# Fitting a helical minibinder to Filamin-B

This site on human Filamin-B posed a mixed chemical problem. Its strands exposed backbone groups and nonpolar patches, while the neighboring loops carried both positive and negative charges. A binder had to cover the nonpolar surface without stranding polar groups.

Target sequence: GSSGSSGRSPFKVKVLPTYDASKVTASGPGLSSYGVPASLPVDFAIDARDAGEGLLAVQITDQEGKPKRAIVHDNKDGTYAVTYIPDKTGRYMIGVTYGGDDIPLSPYRIRATQTGDAS

Starting binder: QEEEEELSEEEAEEILKELLKAYDPKTDDLDYKKVEEILKNMSDEQLRSFIRFLRKAIRALEDEDDSDEIWLYQWFIFIVLKELKRRREEEEEQ

A model of the two together, with the target as the first chain:
Amino acid sequence: GSSGSSGRSPFKVKVLPTYDASKVTASGPGLSSYGVPASLPVDFAIDARDAGEGLLAVQITDQEGKPKRAIVHDNKDGTYAVTYIPDKTGRYMIGVTYGGDDIPLSPYRIRATQTGDAS
Amino acid sequence: QEEEEELSEEEAEEILKELLKAYDPKTDDLDYKKVEEILKNMSDEQLRSFIRFLRKAIRALEDEDDSDEIWLYQWFIFIVLKELKRRREEEEEQ
Repeated sequence: GSSGSSGRSPFKVKVLPTYDASKVTASGPGLSSYGVPASLPVDFAIDARDAGEGLLAVQITDQEGKPKRAIVHDNKDGTYAVTYIPDKTGRYMIGVTYGGDDIPLSPYRIRATQTGDAS
Repeated sequence: QEEEEELSEEEAEEILKELLKAYDPKTDDLDYKKVEEILKNMSDEQLRSFIRFLRKAIRALEDEDDSDEIWLYQWFIFIVLKELKRRREEEEEQ
């Protein structure tokens, strides 16, 4: 069976996965709990530098369950930049996983509002 | 379940074509049940191989400045990762 602990030495042993989704953080205007502007690009950053090597995945769905476009750019230093455009007002769900596991606070619930009304 | 095998490039291309048929560009609807059916027929190693194929395809599209399909390939990666996670959780319940 698999057993053992990680991190006690630089030499690897056969242990659990080398990544830890609980160490991944995400932040930025695209995740604002106060809302995002509809029909304009918004972005957020993901920092996985303390989380080991894992595969980042992002899923955005609207309140009808339709997949929405997101551009995930790998900065190649353990961080990522995500851009999306909420195409209409309403609620969106943003799921972020690292190595297949949800990161803390995921899924994010985001509300898109009209930008012209907030002036 | 069979031994883990990598997908050939031809097999991966056929799987991608079938997944793309599940997406309707007119409405942006994705037929989640069809996607699940396609993935259920693949082994864990085939799923991992498919992820590698998709990442390679994304790089090719970036080089050609044809980005409109990239997001959908990334979305498929998300779904495959979720399926792999689901299978591992089921194995751990034994």

All structures and binding effects here were computed, and experiments might show something different.

Initially, the binder's fourth helix laid W71, W75 and F78 across the target's Q59 strand and P67 loop, with salt bridges at either end. Each candidate was compared with the baseline, the best design so far. Edits always refer to the binder.

## Helix 3 and the target's L55 and D74

Introduced into the starting design, I51Y boosted predicted binding. On helix 3, isoleucine had only grazed target L55, whereas tyrosine rested against it, plausibly covering more nonpolar surface. The pose shifted too: binder Y23 and D28 engaged target R69, while hydrogen bonds to target G65 and K66 disappeared. Y51 was kept.

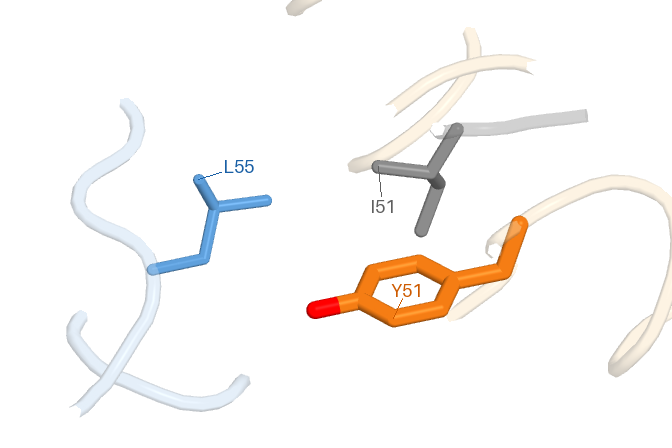
I51Y beside target L55, with the old side chain gray, the new one orange and target residues blue. Only one of the repeated predictions is pictured each time, with dashes for its possible hydrogen bonds; the text counts only contacts that most of the models share.

Modelled binding under E62L was improved. This helix 3 glutamate had sat near the like-charged target D74, and leucine packed there instead, probably relieving repulsion. Binder Q74 also gained a hydrogen bond to the backbone of target L56. L62 joined the baseline.

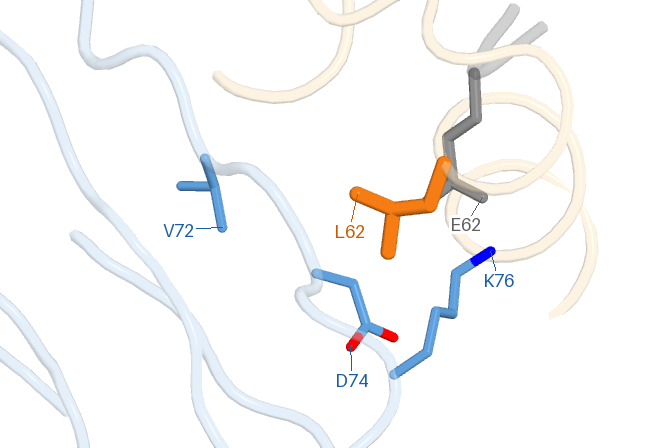
E62L with target V72, D74 and K76.

## Helix 4 and the loop around binder position 28

The W71P candidate was predicted to bind far more weakly than the baseline. On helix 4, tryptophan had covered target P67 through A70; with proline, no reliable pose emerged. Proline offers little surface and lacks a backbone hydrogen-bond donor, so both packing and helix geometry may have suffered.

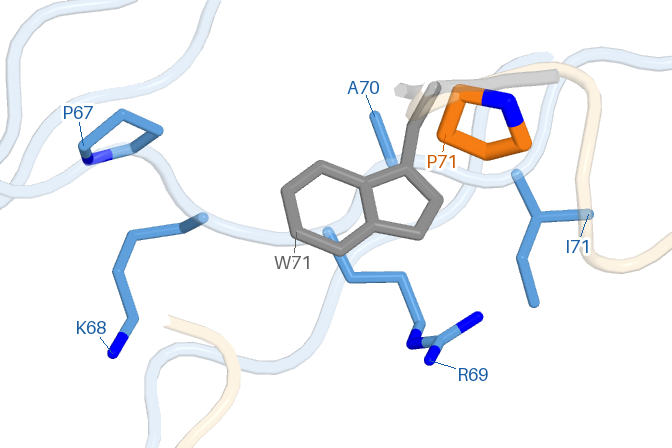
W71P overlaid on the earlier pose, with target P67 through I71.

The modelled interaction of the D28E candidate lost strength against the baseline. In a shifted pose, this longer loop residue traded a salt bridge with target R69 for one with K68 and approached the target's acidic D87. Binder L81 settled against target G100, and binder W75 lost touch with target T61. Repulsion and rearrangement may both have contributed, and the edit was set aside.

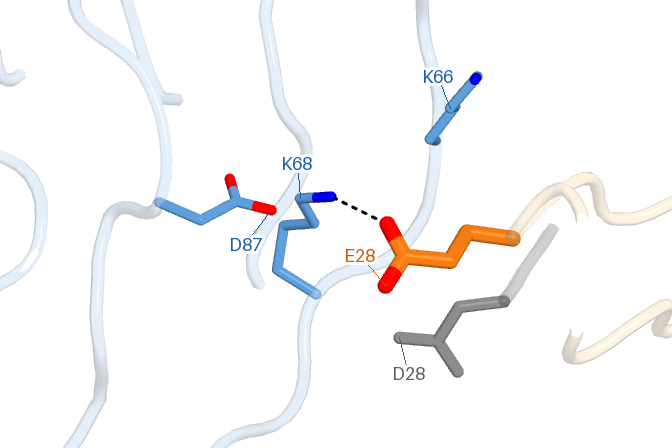
D28E with target K66, K68 and D87, the old binder overlaid on the new pose.

With D28E+Q74N, the binder was expected to bind much less avidly. E28 again lay near target K68 and D87 in a shifted pose. On helix 4, glutamine had bonded to the backbone of target L56 and packed against A57, but asparagine made no lasting contact.

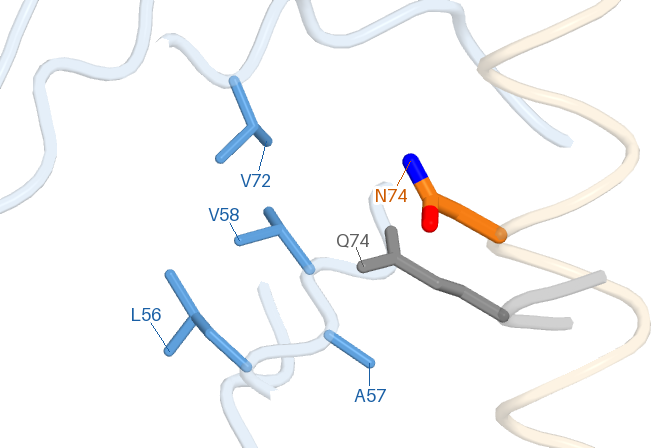
Q74N in the double edit, with target L56, A57, V58 and V72.

The Q74N substitution alone sharply reduced predicted affinity and left no dependable pose, so it needed no help from D28E to do damage. Asparagine retains the amide but is one methylene shorter, probably too short to reach the target's backbone.

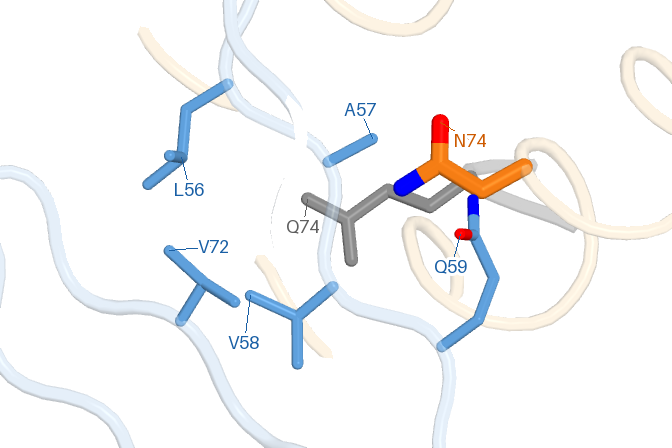
Q74N alone, with target L56 through Q59 and V72.

Swapped into the baseline, W75S severely impaired modelled binding. This helix 4 tryptophan had spanned target Q59, T61 and P67, and with serine the complex could not be placed with confidence. A small hydroxyl side chain presumably could not fill the space between strand and loop.

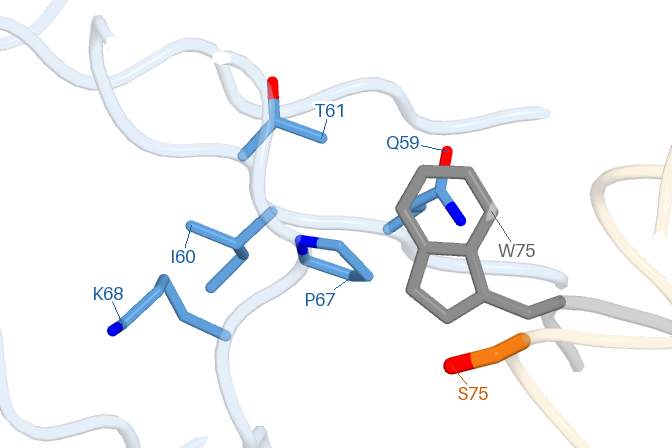
W75S with target Q59, I60, T61, P67 and K68.

Predicted binding under E92A was preserved. Neither residue, at the far end of helix 4, made steady contact with the target, so the charge appeared dispensable. The baseline stayed unchanged.

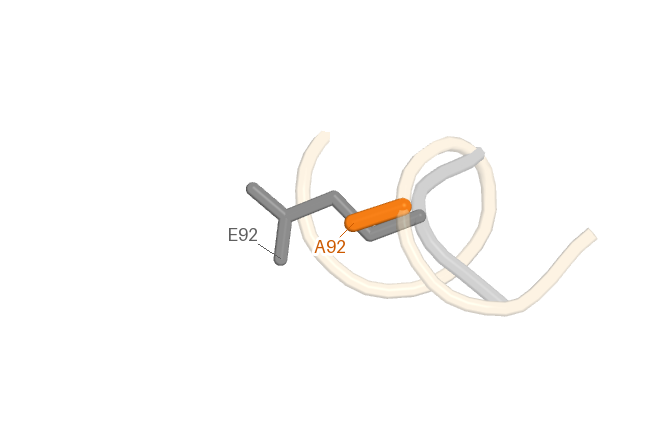
E92A, with no target residue close enough to draw.

## Helix 3 beside the target's L55

The I58V candidate's computed binding was far weaker than the baseline's. This helix 3 isoleucine had only brushed target L55, yet removing one methyl group left no convincing pose. So slight a contact did not explain the loss.

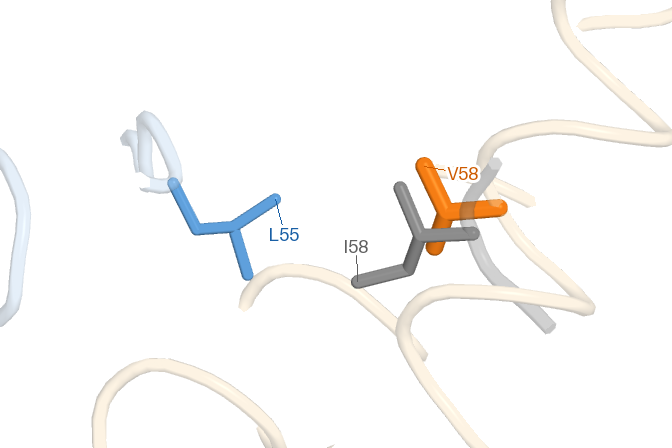
I58V beside target L55.

The predicted interaction of the I58L candidate fell far below the baseline's, again without a reliable pose. Leucine preserves isoleucine's size and valine its branching, but neither sufficed. Isoleucine's exact shape may have supported the binder's own helix packing.

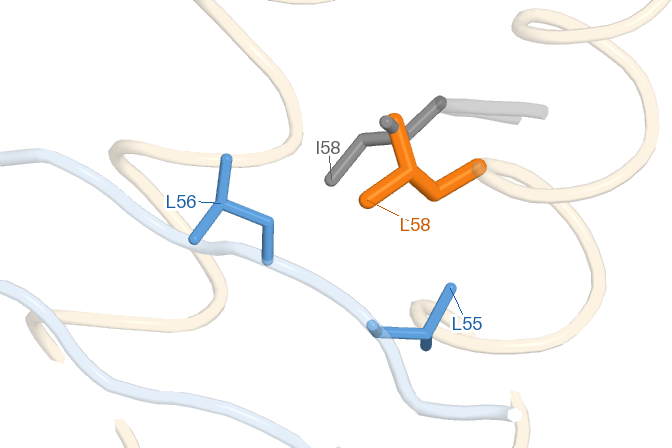
I58L beside target L55 and L56.

## Helix 4, its neighboring loop and the periphery

With D28E+L81G, the binder was expected to bind more avidly. The pose shifted, with E28 once more paired with target K68 and near D87. On helix 4, L81 had skimmed target G100, while glycine made no steady contact. Binder Y23, T27 and Y32 engaged the target's G65–P67 loop, although some hydrogen bonds to target R69 and binder L62's packing were lost.

Because D28E alone had fared worse, L81G made the difference in this pairing, perhaps by giving the shifted helix room. L81G was never tried alone, and both edits were carried forward.

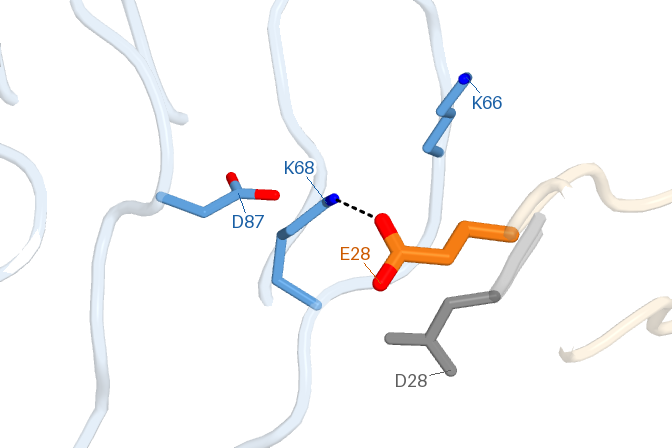
D28E in the pairing with L81G, beside target K66, K68 and D87, the old binder overlaid on the new pose.

The I79T substitution enhanced predicted affinity. On helix 4, isoleucine had scarcely reached target Q59, whereas threonine hydrogen-bonded to it. Binder Q74 gained a bond to the backbone of target V58, and binder W75's backbone bonded to Q59. A hydroxyl apparently suited this polar neighbor better than a hydrocarbon did, and T79 entered the baseline.

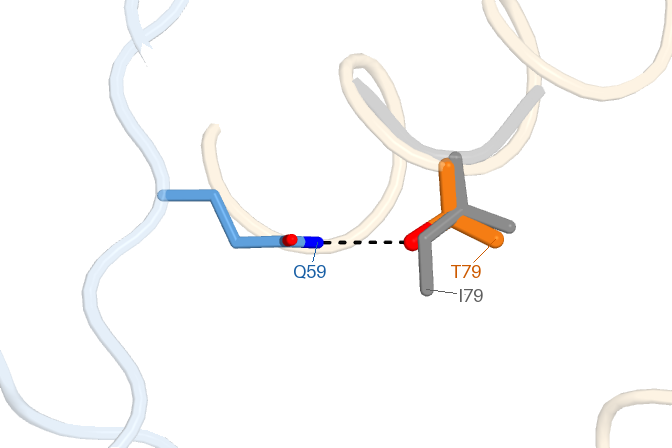
I79T beside target Q59.

Placed in the baseline, E93A did not appreciably alter modelled binding. Both glutamate and alanine stayed clear of the target at the tip of helix 4, and the edit was not retained.

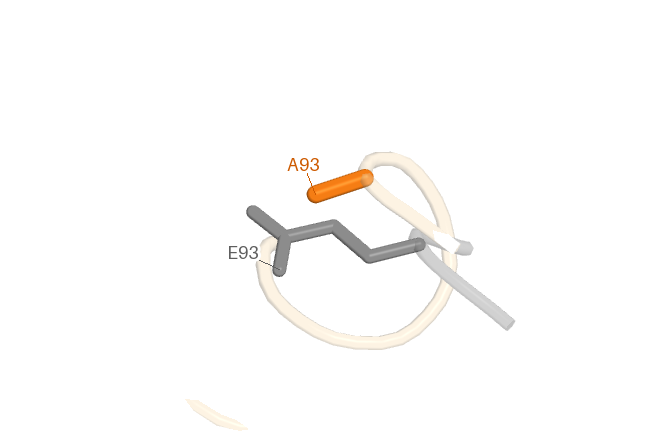
E93A, with no target residue within drawing range.

Computed binding under E14R was essentially unchanged. This helix 1 position had no steady target contact with either charge. The salt bridge between binder K85 and target D101 dropped out, suggesting that it mattered little by itself. E14 remained.

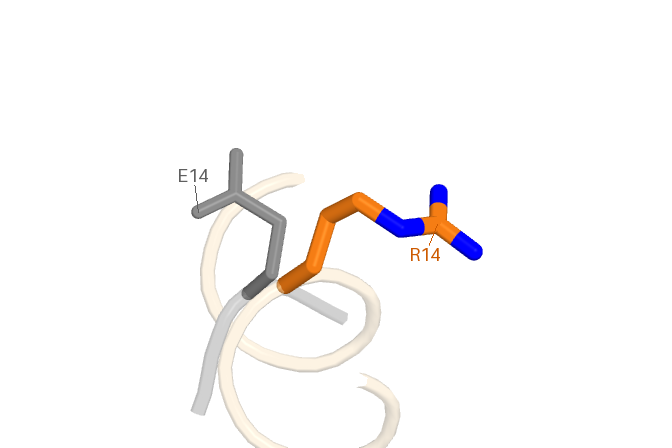
E14R, with no target residue near enough to show.

The W71P+Q74N candidate was predicted to bind much more weakly than the baseline. No trustworthy pose survived the removal of W71, which had covered target P67 through R69, and Q74, which had bonded to the backbone of target V58. Each helix 4 edit had already been damaging alone on an earlier baseline.

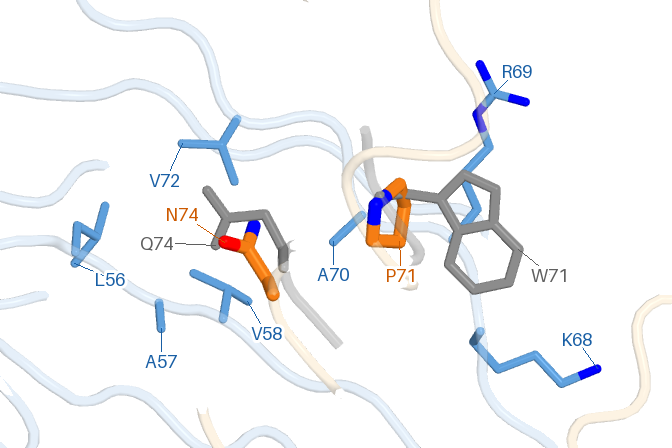
W71P+Q74N overlaid on the earlier pose, with target L56 through V58, K68 through A70 and V72.

The modelled interaction of the E90A candidate kept the strength of the baseline. Neither side chain, late in helix 4, engaged the target. A hydrogen bond appeared between binder S67 and target R69 without evident benefit, and the edit was not adopted.

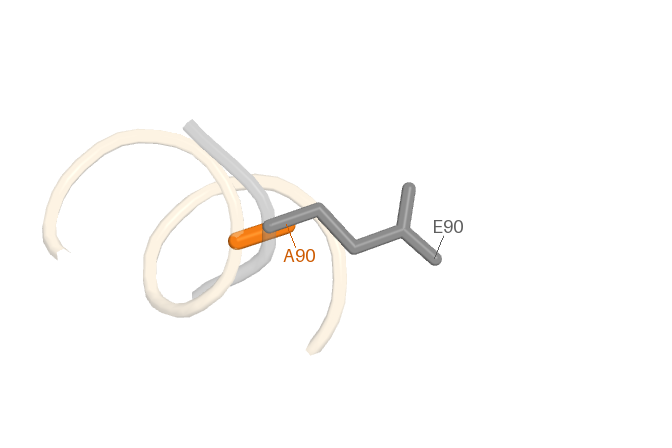
E90A, with no target residue close enough to appear.

With L30M, the binder was expected to bind about as before. Leucine and methionine both packed against target P67 from the binder's loop, suggesting that either nonpolar chain could serve. L30 stayed.

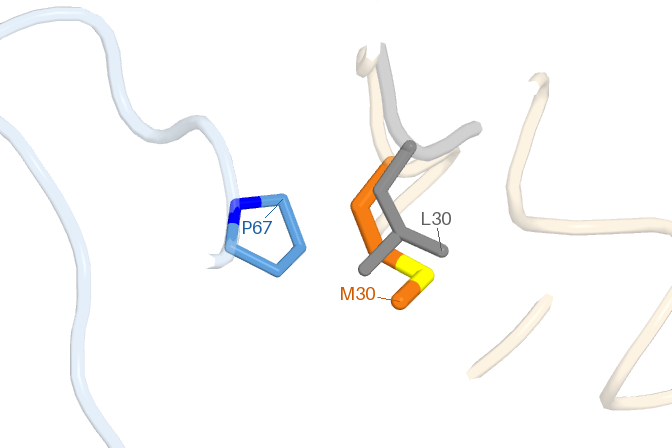
L30M beside target P67.

The F78M substitution greatly reduced predicted affinity. From helix 4, phenylalanine had lain across target A57, Q59 and G95 through T97. Methionine reached much the same patch, exchanging V96 for V58, but binder Y23 and T27 lost their hold on target P67 and K66. A rigid, flat ring probably seated the helix better than a flexible chain.

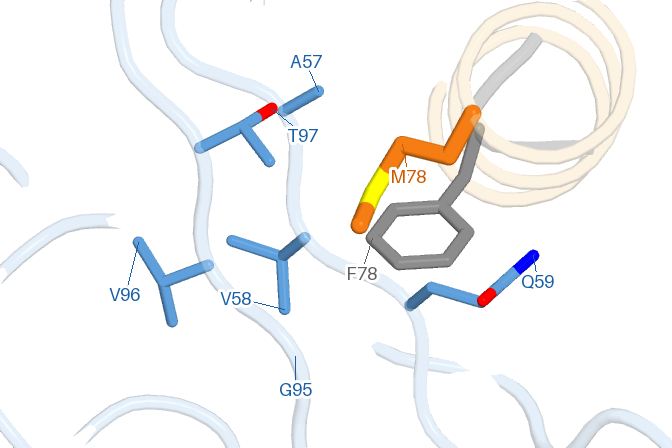
F78M with target A57 through Q59 and G95 through T97.

## What the site asked of a binder

The best design combined D28E+I51Y+E62L+I79T+L81G. It had a confidently modelled interface and was predicted to bind far better than the starting design.

Best design: QEEEEELSEEEAEEILKELLKAYDPKTEDLDYKKVEEILKNMSDEQLRSFYRFLRKAIRALLDEDDSDEIWLYQWFIFTVGKELKRRREEEEEQ

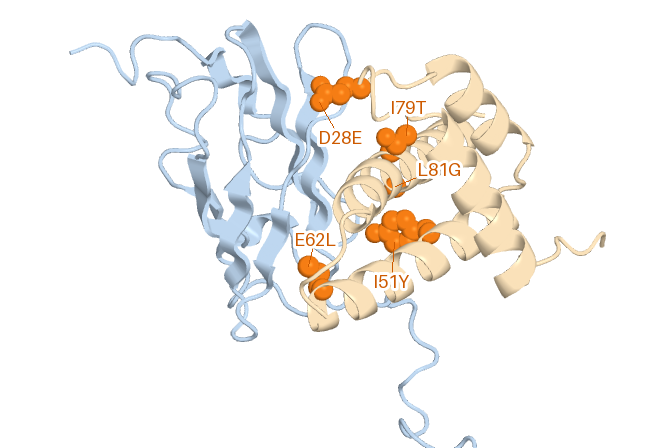
The whole final complex, with the target pale blue, the binder pale orange and side chains that differ from the start as orange spheres.

The predictions favored large aromatics on binder helix 4: W71 over the target's P67–R69 loop, W75 between target Q59 and P67, and F78 across the strands. Beside them, they favored polar groups with the right reach, namely binder Q74 for the target's strand backbone and binder T79 for target Q59.

On binder helix 3, they favored isoleucine at 58, tyrosine at 51 and leucine over glutamate at 62, although the contacts first made by Y51 and L62 did not persist in the best design. Binder E28 helped only when accompanied by G81. Around the rim, binder acids met target K66, K68, R69 and K76, and binder lysines met target D101 and D102. Binder position 30 accepted leucine or methionine, and charge edits at 14, 90, 92 and 93 made little difference.

The changes to avoid, by these predictions, were replacing the aromatic anchors with smaller or more flexible residues, putting proline at 71, shortening Q74 and reshaping I58, however conservative the swap looked.